# Fitting a minibinder to a bacterial molybdopterin oxidoreductase

The surface covered by this binder runs from a largely nonpolar helix, across neighboring strands, to loops bearing positively charged side chains. It belongs to a bacterial molybdopterin oxidoreductase, possibly to a single domain of the protein. All structures here were computed, and the effects on binding are estimates that have not been tested experimentally.

Target sequence: MSDLPALDRLTCVLCPVGCELEVRRDATGELEIHGNQCDKGVPFAIEEVLHPKRNLATSVPVRGTPAKMASVRLSGPVPREFVFPILAEIAKLRPEAPVRRGQVLIADVLGTGVDVIATRTVG

Starting binder, 89 residues: QSLAELILKVAEKKGLTFDELEKFFDILALAEEPNPDKKDIKDAAKKIPALQSAIVDAFDSVGDGDDDDDDWEKFNKKLAKNLKNILNS

Backbone model:
């Protein structure tokens, strides 16, 4: 019987559809994925549950507003060897106010295909 | 000094593992949530012994106003100060 509570809910980021995925484990530990509209959502959800990749989280000072900072994230996961180099690039950022939530602060950072984005509006 | 620069320097000085650094990013993401759960943040901080007291002190310094955007900003400023103290010790 697979009446265990739903374990995780994820938003698939492989395409603009943004499927809301539901992940459940059966009694043997096998994953069941629901909500995907294409085959790519299944391996995406499995990878996220079994081998969660970390996004980077930090903040940077914002110019043009007293003592404010903007929170910063990556648009998607990166290989671990890029974490320190990307963090070094973020450490150089001094965006001018206003900063909008979703604003791309660095596009395609270090050629990874991942953007550095602001996650708070400042100014 | 940006928090990002301080994280880089502290990670090098304290020899943080990638797992510890990733947990630190999880903590920063949790602290940005509108009503961050203090227990979750403190439990996660236990997994980064070199930074545990700095993280917990910064989170405790913002008091009971968990639903205020100023709390996230105060946490970041205090955390940055605590990381600077680690670098200068």
């Amino acid at each position: 019987m697979s009446d265990l509570p739903a374990l995780d809910r994820l938003t698939c980021v492989l395409c603009p559809v943004g499927c809301e995925l539901e992940v459940r484990r059966d009694a043997t530990g096998e994953l069941e994925i629901h909500g995907n509209q294409c085959d790519k959502g299944v391996p995406f959800a499995i990878e996220e549950v079994l081998h969660p990749k970390r996004n980077l989280a930090t903040s940077v000072p914002v110019r043009g507003t007293p003592a404010k900072m903007a929170s910063v994230r990556l648009s998607g996961p990166v290989p671990r060897e890029f974490v320190f180099p990307i963090l070094a690039e973020i450490a150089k950022l001094r965006p001018e106010a206003p900063v909008r939530r979703g604003q791309v602060l660095i596009a395609d950072v270090l050629g990874t295909g991942v953007d550095v984005i602001a996650t708070r509006t400042v100014g | 000094q940006s928090l990002a620069e301080l994280i880089l320097k502290v990670a090098e000085k304290k020899g943080l593992t990638f797992d510890e650094l990733e947990k630190f990013f999880d903590i920063l993401a949790l602290a940005e949530e509108p009503n961050p759960d203090k227990k979750d943040i403190k439990d996660a901080a236990k997994k980064i012994p070199a930074l545990q007291s700095a993280i917990v002190d910064a989170f405790d310094s913002v008091g009971d106003g968990d639903d205020d955007d100023d709390d996230w900003e105060k946490f970041n400023k205090k955390l940055a100060k605590n990381l600077k103290n680690i670098l200068n010790s």

The binder met this surface mainly with its helices 1, 2 and 5. In each trial, a script made one or more swaps in the template, meaning the best design up to that point, and the variant was compared with it.

## Along the target's helix and strands

Trial 1 combined A4L/A29L/D69M. The binder's A4 had rested against target T58, I90 and A91, with a backbone hydrogen bond to T58. Its A29 had grazed target A57 and R73, and its D69 had formed a salt bridge with target R120. Upon these swaps, the complex was predicted to form far less readily. L4 reached target L87 but lost T58, L29 met target L56 and A57, and the new methionine found no lasting partner. Losing both the hydrogen bond and the salt bridge may have outweighed the added nonpolar contact.

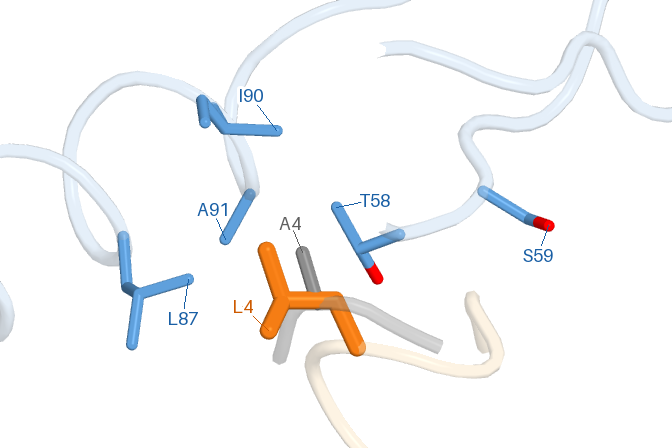
A4L beside target T58, L87, I90 and A91, with the old side chain gray, the new one orange and the target's residues blue. Only one of the repeated predictions is pictured each time, with dashes for its possible hydrogen bonds; the description keeps to bonds found in a majority of the models.

Trial 2 tried I7V/A11T in helix 1, where I7 had leaned on target L87 and A11 on target F84. The pair appeared detrimental to predicted binding. V7 only brushed L87, while T11 stayed against F84. A shorter side chain and a hydroxyl beside an aromatic ring could each have been a poorer match for this greasy patch.

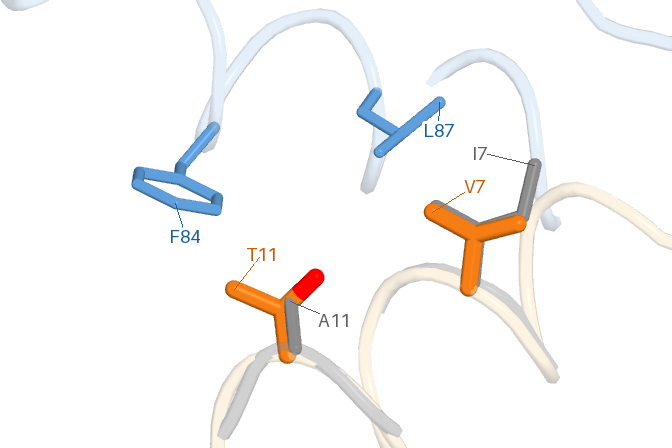
I7V/A11T near target F84 and L87, with the old binder overlaid on the new pose.

Trial 3 made A29I/E32Y. While A29 had little contact, the binder's E32 had hydrogen-bonded to target S71 and T119 and formed salt bridges with target R73 and R120. Carrying these swaps, the binder formed a weaker modeled interaction than the template did. I29 remained at the margin, and Y32 lay against target A57, T58 and S71, hydrogen-bonding to S59. A neutral ring cannot balance arginine's charge, so the lost salt bridges were a plausible cause.

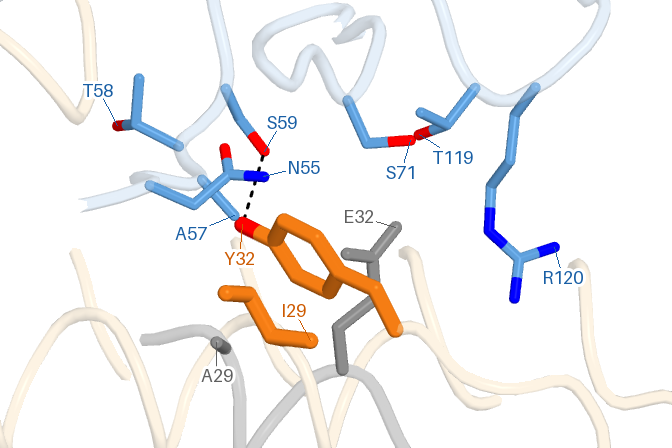
A29I/E32Y among target A57, T58, S59, S71 and R120.

Trial 4 was the single swap F25Q, at a helix 2 residue that had covered target L56, A57 and V83. With it, the complex was predicted to form far less readily, and the model could not place the binder reliably. Those target side chains are all nonpolar, and a polar amide was probably a poor substitute for a broad aromatic ring.

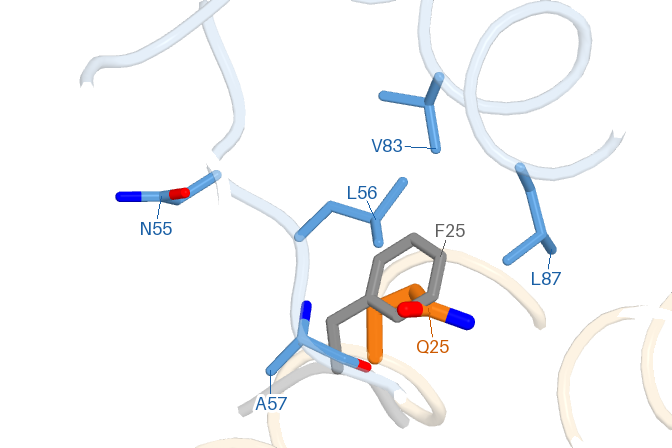
F25Q with target L56, A57, V83 and L87.

## The loops and the charged rim

Trial 5 brought together L8R/E73Y/K77Q. The binder's L8 had touched target F84, L87 and A88. In helix 5, E73 had paired with target K68, and K77 had lain against target A67 and M69, hydrogen-bonding to the A67 backbone. The combination appeared beneficial to predicted binding and became the template. R8 kept L87 and A88, Y73 spread across target K68, M69 and R120, and Q77 retained the backbone bond. The tyrosine's wider coverage may have repaid the lost salt bridge, but no swap could be credited individually.

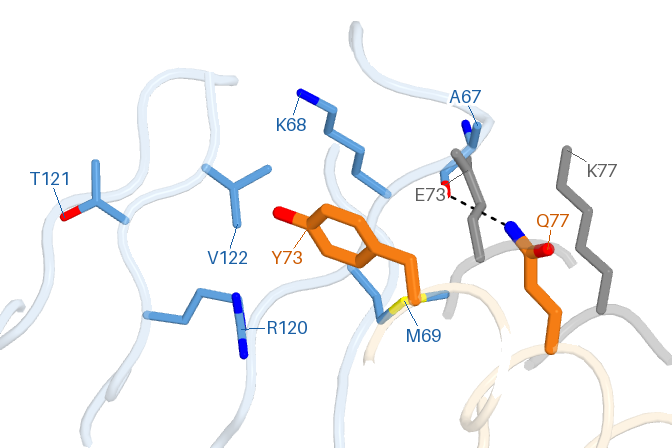
E73Y/K77Q beside target A67, K68, M69 and R120.

Trial 6 shortened two acids with E22D/E32D. In the template, E22 had paired with target R80, and E32 had engaged target S71, R73 and R120. The variant's modeled interaction roughly matched the template's, and the swaps were not kept. D22 turned to target R54. D32 gave up R73, but held S71 and the R120 salt bridge while hydrogen-bonding to T119 and, through a backbone bond, to R120. Aspartate preserved the charge and found nearby partners, which may explain the even result.

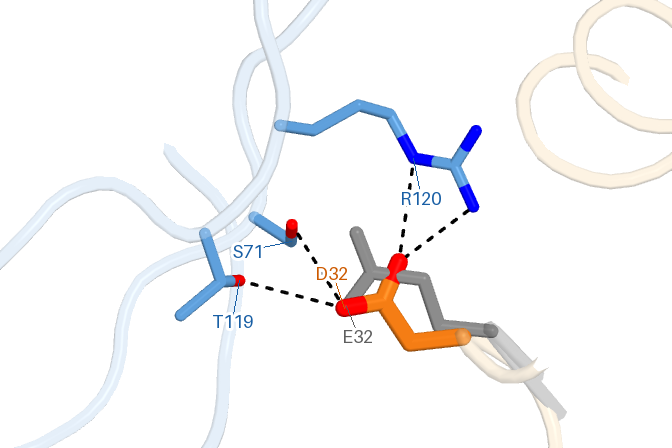
E32D near target S71, T119 and R120, with the old binder overlaid on the new pose.

## Helix 2 and its neighbors

Trial 7 made L21A, at a leucine that had sat against target F84. Upon this swap, the complex was predicted to form much less readily, and no dependable binding arrangement emerged. Alanine probably left a gap beside the ring, though the leucine may also have supported the binder's own helices.

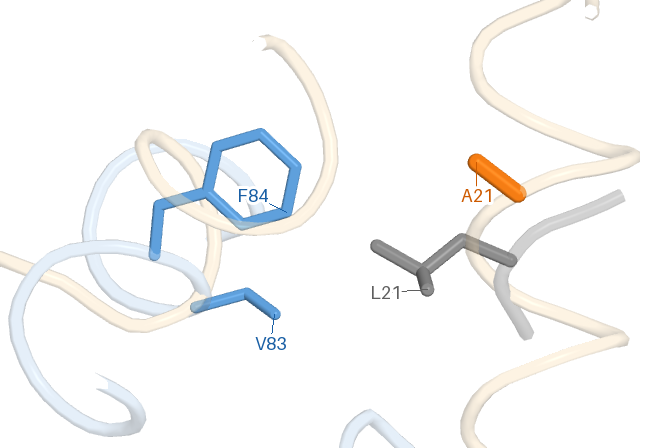
L21A near target V83 and F84, with the variant overlaid on the earlier design's pose.

Trial 8 paired E22D/A29E, changing the acid that had faced target R80 and the alanine that had skimmed target A57 and R73. The pair appeared inconsequential for predicted binding, so the template stood. E29 touched A57 and formed a salt bridge with target R73, while D22 left R80 to lie against target R54. One charge pairing may simply have offset the loss of another.

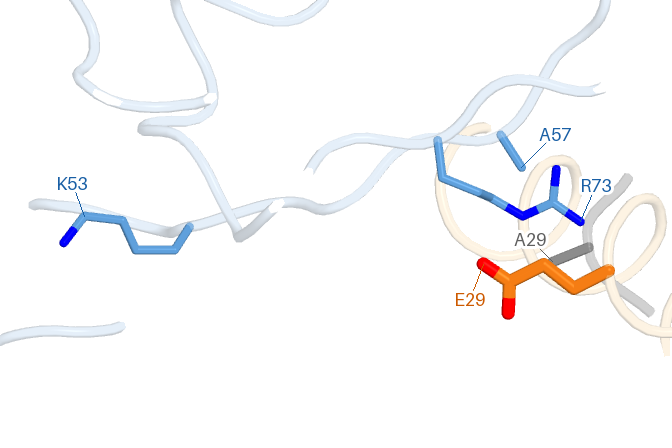
A29E beside target K53, A57 and R73.

Trial 9 introduced E32R/E33L/D69N. The binder's E32 and D69 had both paired with target R120, whereas E33 had no regular partner. Carrying these swaps, the binder was predicted to interact far more weakly than the template, and its position on the target was uncertain. Removing the acids and adding a positive charge near target R73 and R120 probably turned attraction into repulsion.

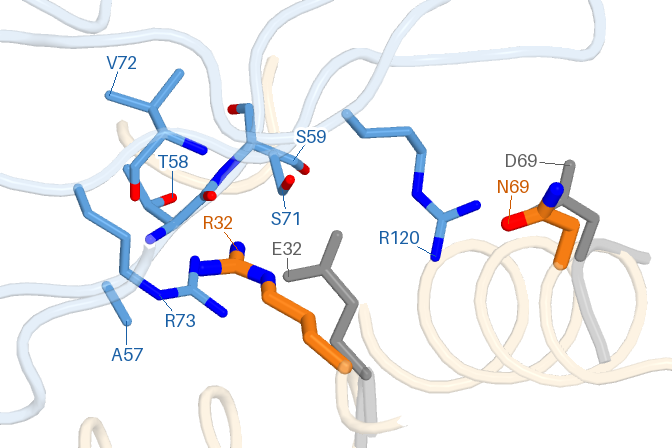
E32R and D69N near target S71, R73 and R120, with the variant overlaid on the earlier design's pose.

Trial 10 tested F18I/L30F. F18 had rested on target R80 and V83, and L30 had made no consistent contact. With these swaps, the complex was predicted to form about as readily, and neither was retained. I18 touched target R80 and F84, while F30 stayed out of the interface. Position 18 seemed able to use a branched nonpolar side chain in place of a ring.

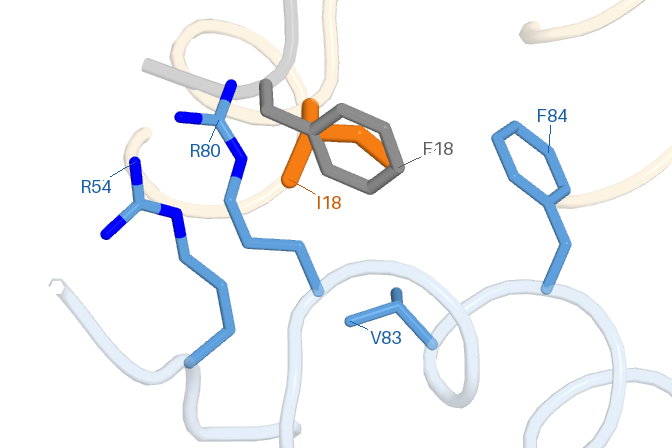
F18I among target R54, R80, V83 and F84.

Trial 11 changed that same uninvolved leucine on its own, with L30M. The swap appeared to make little difference to predicted binding and was set aside. Methionine did not engage the target either, consistent with position 30 having little part in recognition.

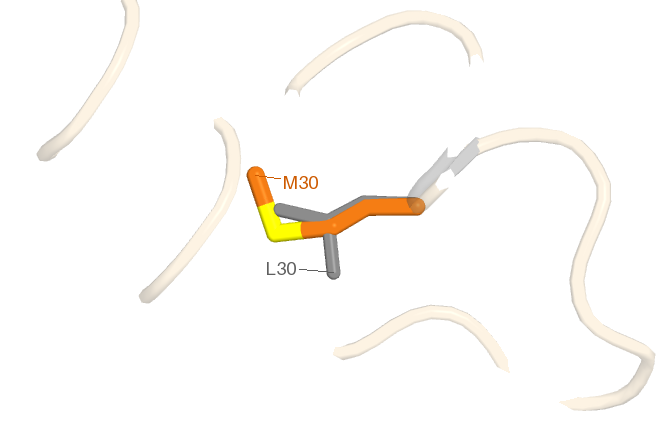
L30M, with the old binder overlaid on the new pose and no target residue close enough to draw.

## Around the target's S59, M69 and S71

Trial 12 combined E32H/N76S. The binder's E32 had bonded with target S71, R73 and R120, and its N76 had hydrogen-bonded to target S59 while touching M69. This variant's modeled interaction was far weaker than the template's, with no trustworthy placement to inspect. Histidine lacks the negative charge and serine has less reach than asparagine, so either loss, or both, could have been responsible.

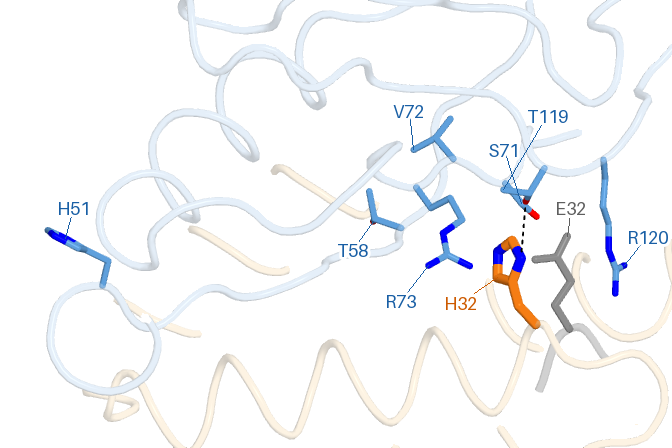
E32H among target S71, R73, T119 and R120.

Trial 13 made E32D/W72F, altering the same glutamate and a helix 5 tryptophan that had lain against target S59, M69, S71 and R120. Upon these swaps, the complex was predicted to form more readily, and the variant became the template. D32 repeated its trial 6 bonds with target S71, T119 and R120. F72 kept the tryptophan's partners except S59, and the binder's Y73 lost touch with R120. Because E32D had earlier been part of a neutral pair, the smaller ring may have mattered, alone or together with aspartate, but W72F was never tested separately.

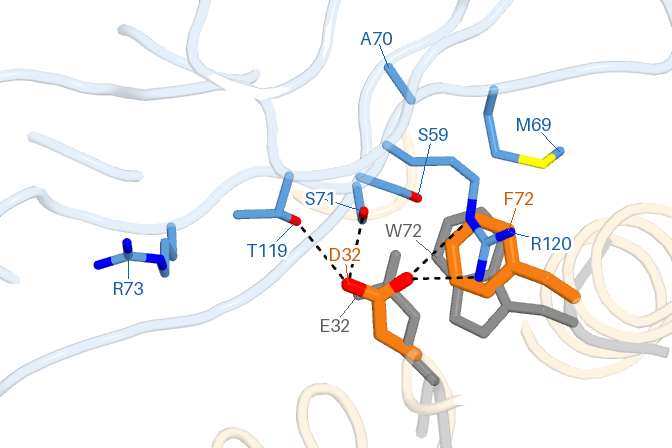
E32D/W72F with target S59, M69, S71, T119 and R120.

## Helix 1 and the edges of the site

Trial 14 was R8I alone. In the current template's model, the arginine had touched only target F84. The swap appeared beneficial to predicted binding and was carried forward. I8 nestled against target F84, L87 and A88, and elsewhere the binder's F18 gained target V83 and its E22 paired with target R80. A branched hydrocarbon probably suited this nonpolar face better than a charged side chain, which suggests that the gain in trial 5 came despite L8R.

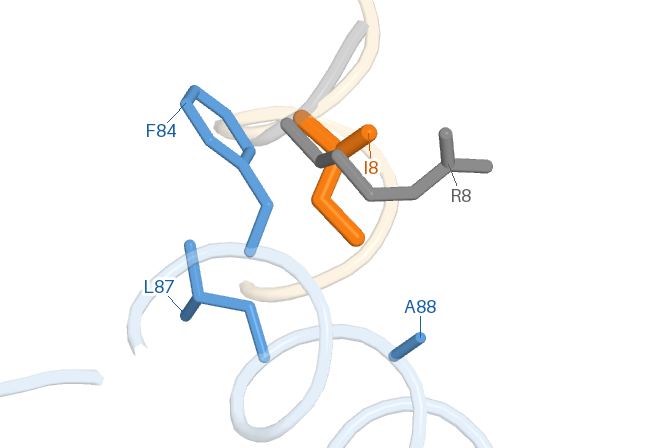
R8I against target F84, L87 and A88.

Trial 15 combined A11M/F25L/D69N. A11 had touched target F84, F25 had spanned target N55, L56, A57, V83 and L87, and the binder's D69 had paired with target R120. Carrying these swaps, the binder formed a much weaker modeled interaction than the template. M11 still met F84, but L25 reached only L56, and N69 offered R120 a hydrogen bond in place of a salt bridge. The binder's A4 also lost its bond to target T58. The shrunken contact at position 25 and the missing charge were both likely contributors.

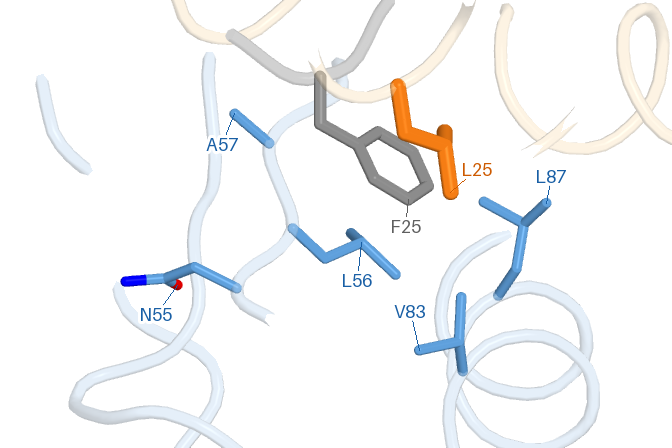
F25L with target N55, L56, A57, V83 and L87.

Trial 16 tried S2P/E5T/Y73L. S2 had rested on target A91, E5 had only skirted it, and the binder's Y73 had covered target K68 and M69. With these swaps, the complex was predicted to form less readily, and the template was kept. P2 and T5 left the A91 contacts much as before. L73 touched target A67 and M69 but not K68, and the binder's Q77 lost its bond to the A67 backbone. A poorer fit along this loop was a possible cause, though the other swaps could not be ruled out.

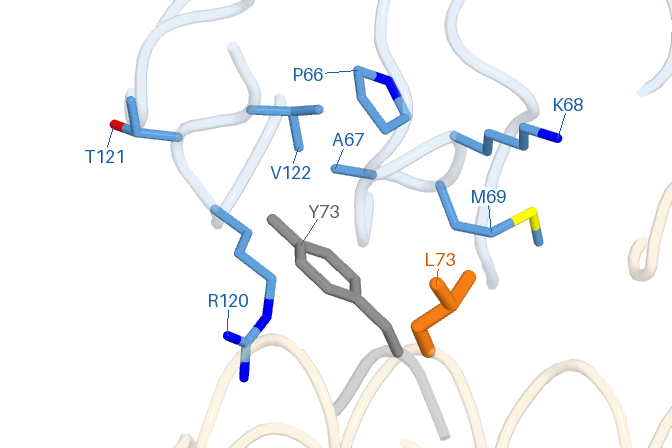
Y73L near target A67, K68, M69 and R120.

## What this surface asks of a binder

The best design overall came from trial 14 and differed from the start by L8I/E32D/W72F/E73Y/K77Q. Its predicted binding was far better than the starting binder's, and its interface was modeled with confidence.

Final binder: QSLAELIIKVAEKKGLTFDELEKFFDILALADEPNPDKKDIKDAAKKIPALQSAIVDAFDSVGDGDDDDDDFYKFNQKLAKNLKNILNS

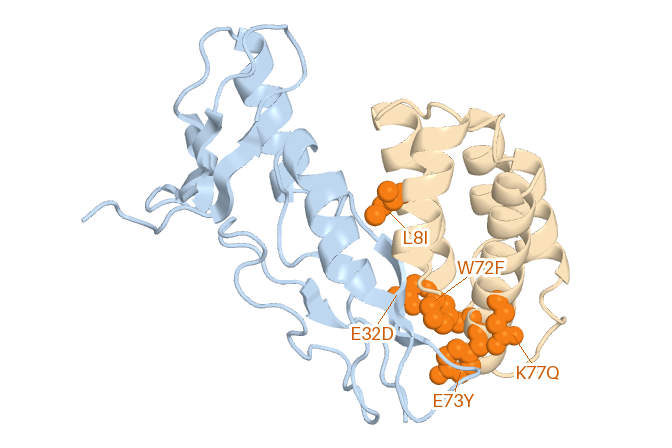
The whole final complex, with the target pale blue, the binder pale orange and the side chains that differ from the start shown as orange spheres.

The predictions favored nonpolar cover for the target's helix and adjoining strand. The clearest evidence came from single swaps: binder F25 over target L56, A57 and V83, L21 against target F84, and isoleucine rather than arginine at position 8. Binder position 18 accepted either phenylalanine or isoleucine, and position 30 tolerated both nonpolar replacements tried.

Near target R120, the models favored acids at binder positions 32 and 69. Every variant that gave up either charge fared worse, although each carried other swaps too. Along the target's S59 and its A67 to S71 stretch, the preferred design placed the rings of F72 and Y73 beside hydrogen bonds from N76 and Q77.

The changes to avoid, according to these predictions, were shrinking L21, making position 25 polar, and putting neutral or positive side chains at 32 or 69. With less certainty, the models also favored keeping I7 and the small alanines at 4 and 11, along with the backbone hydrogen bond from binder A4 to target T58.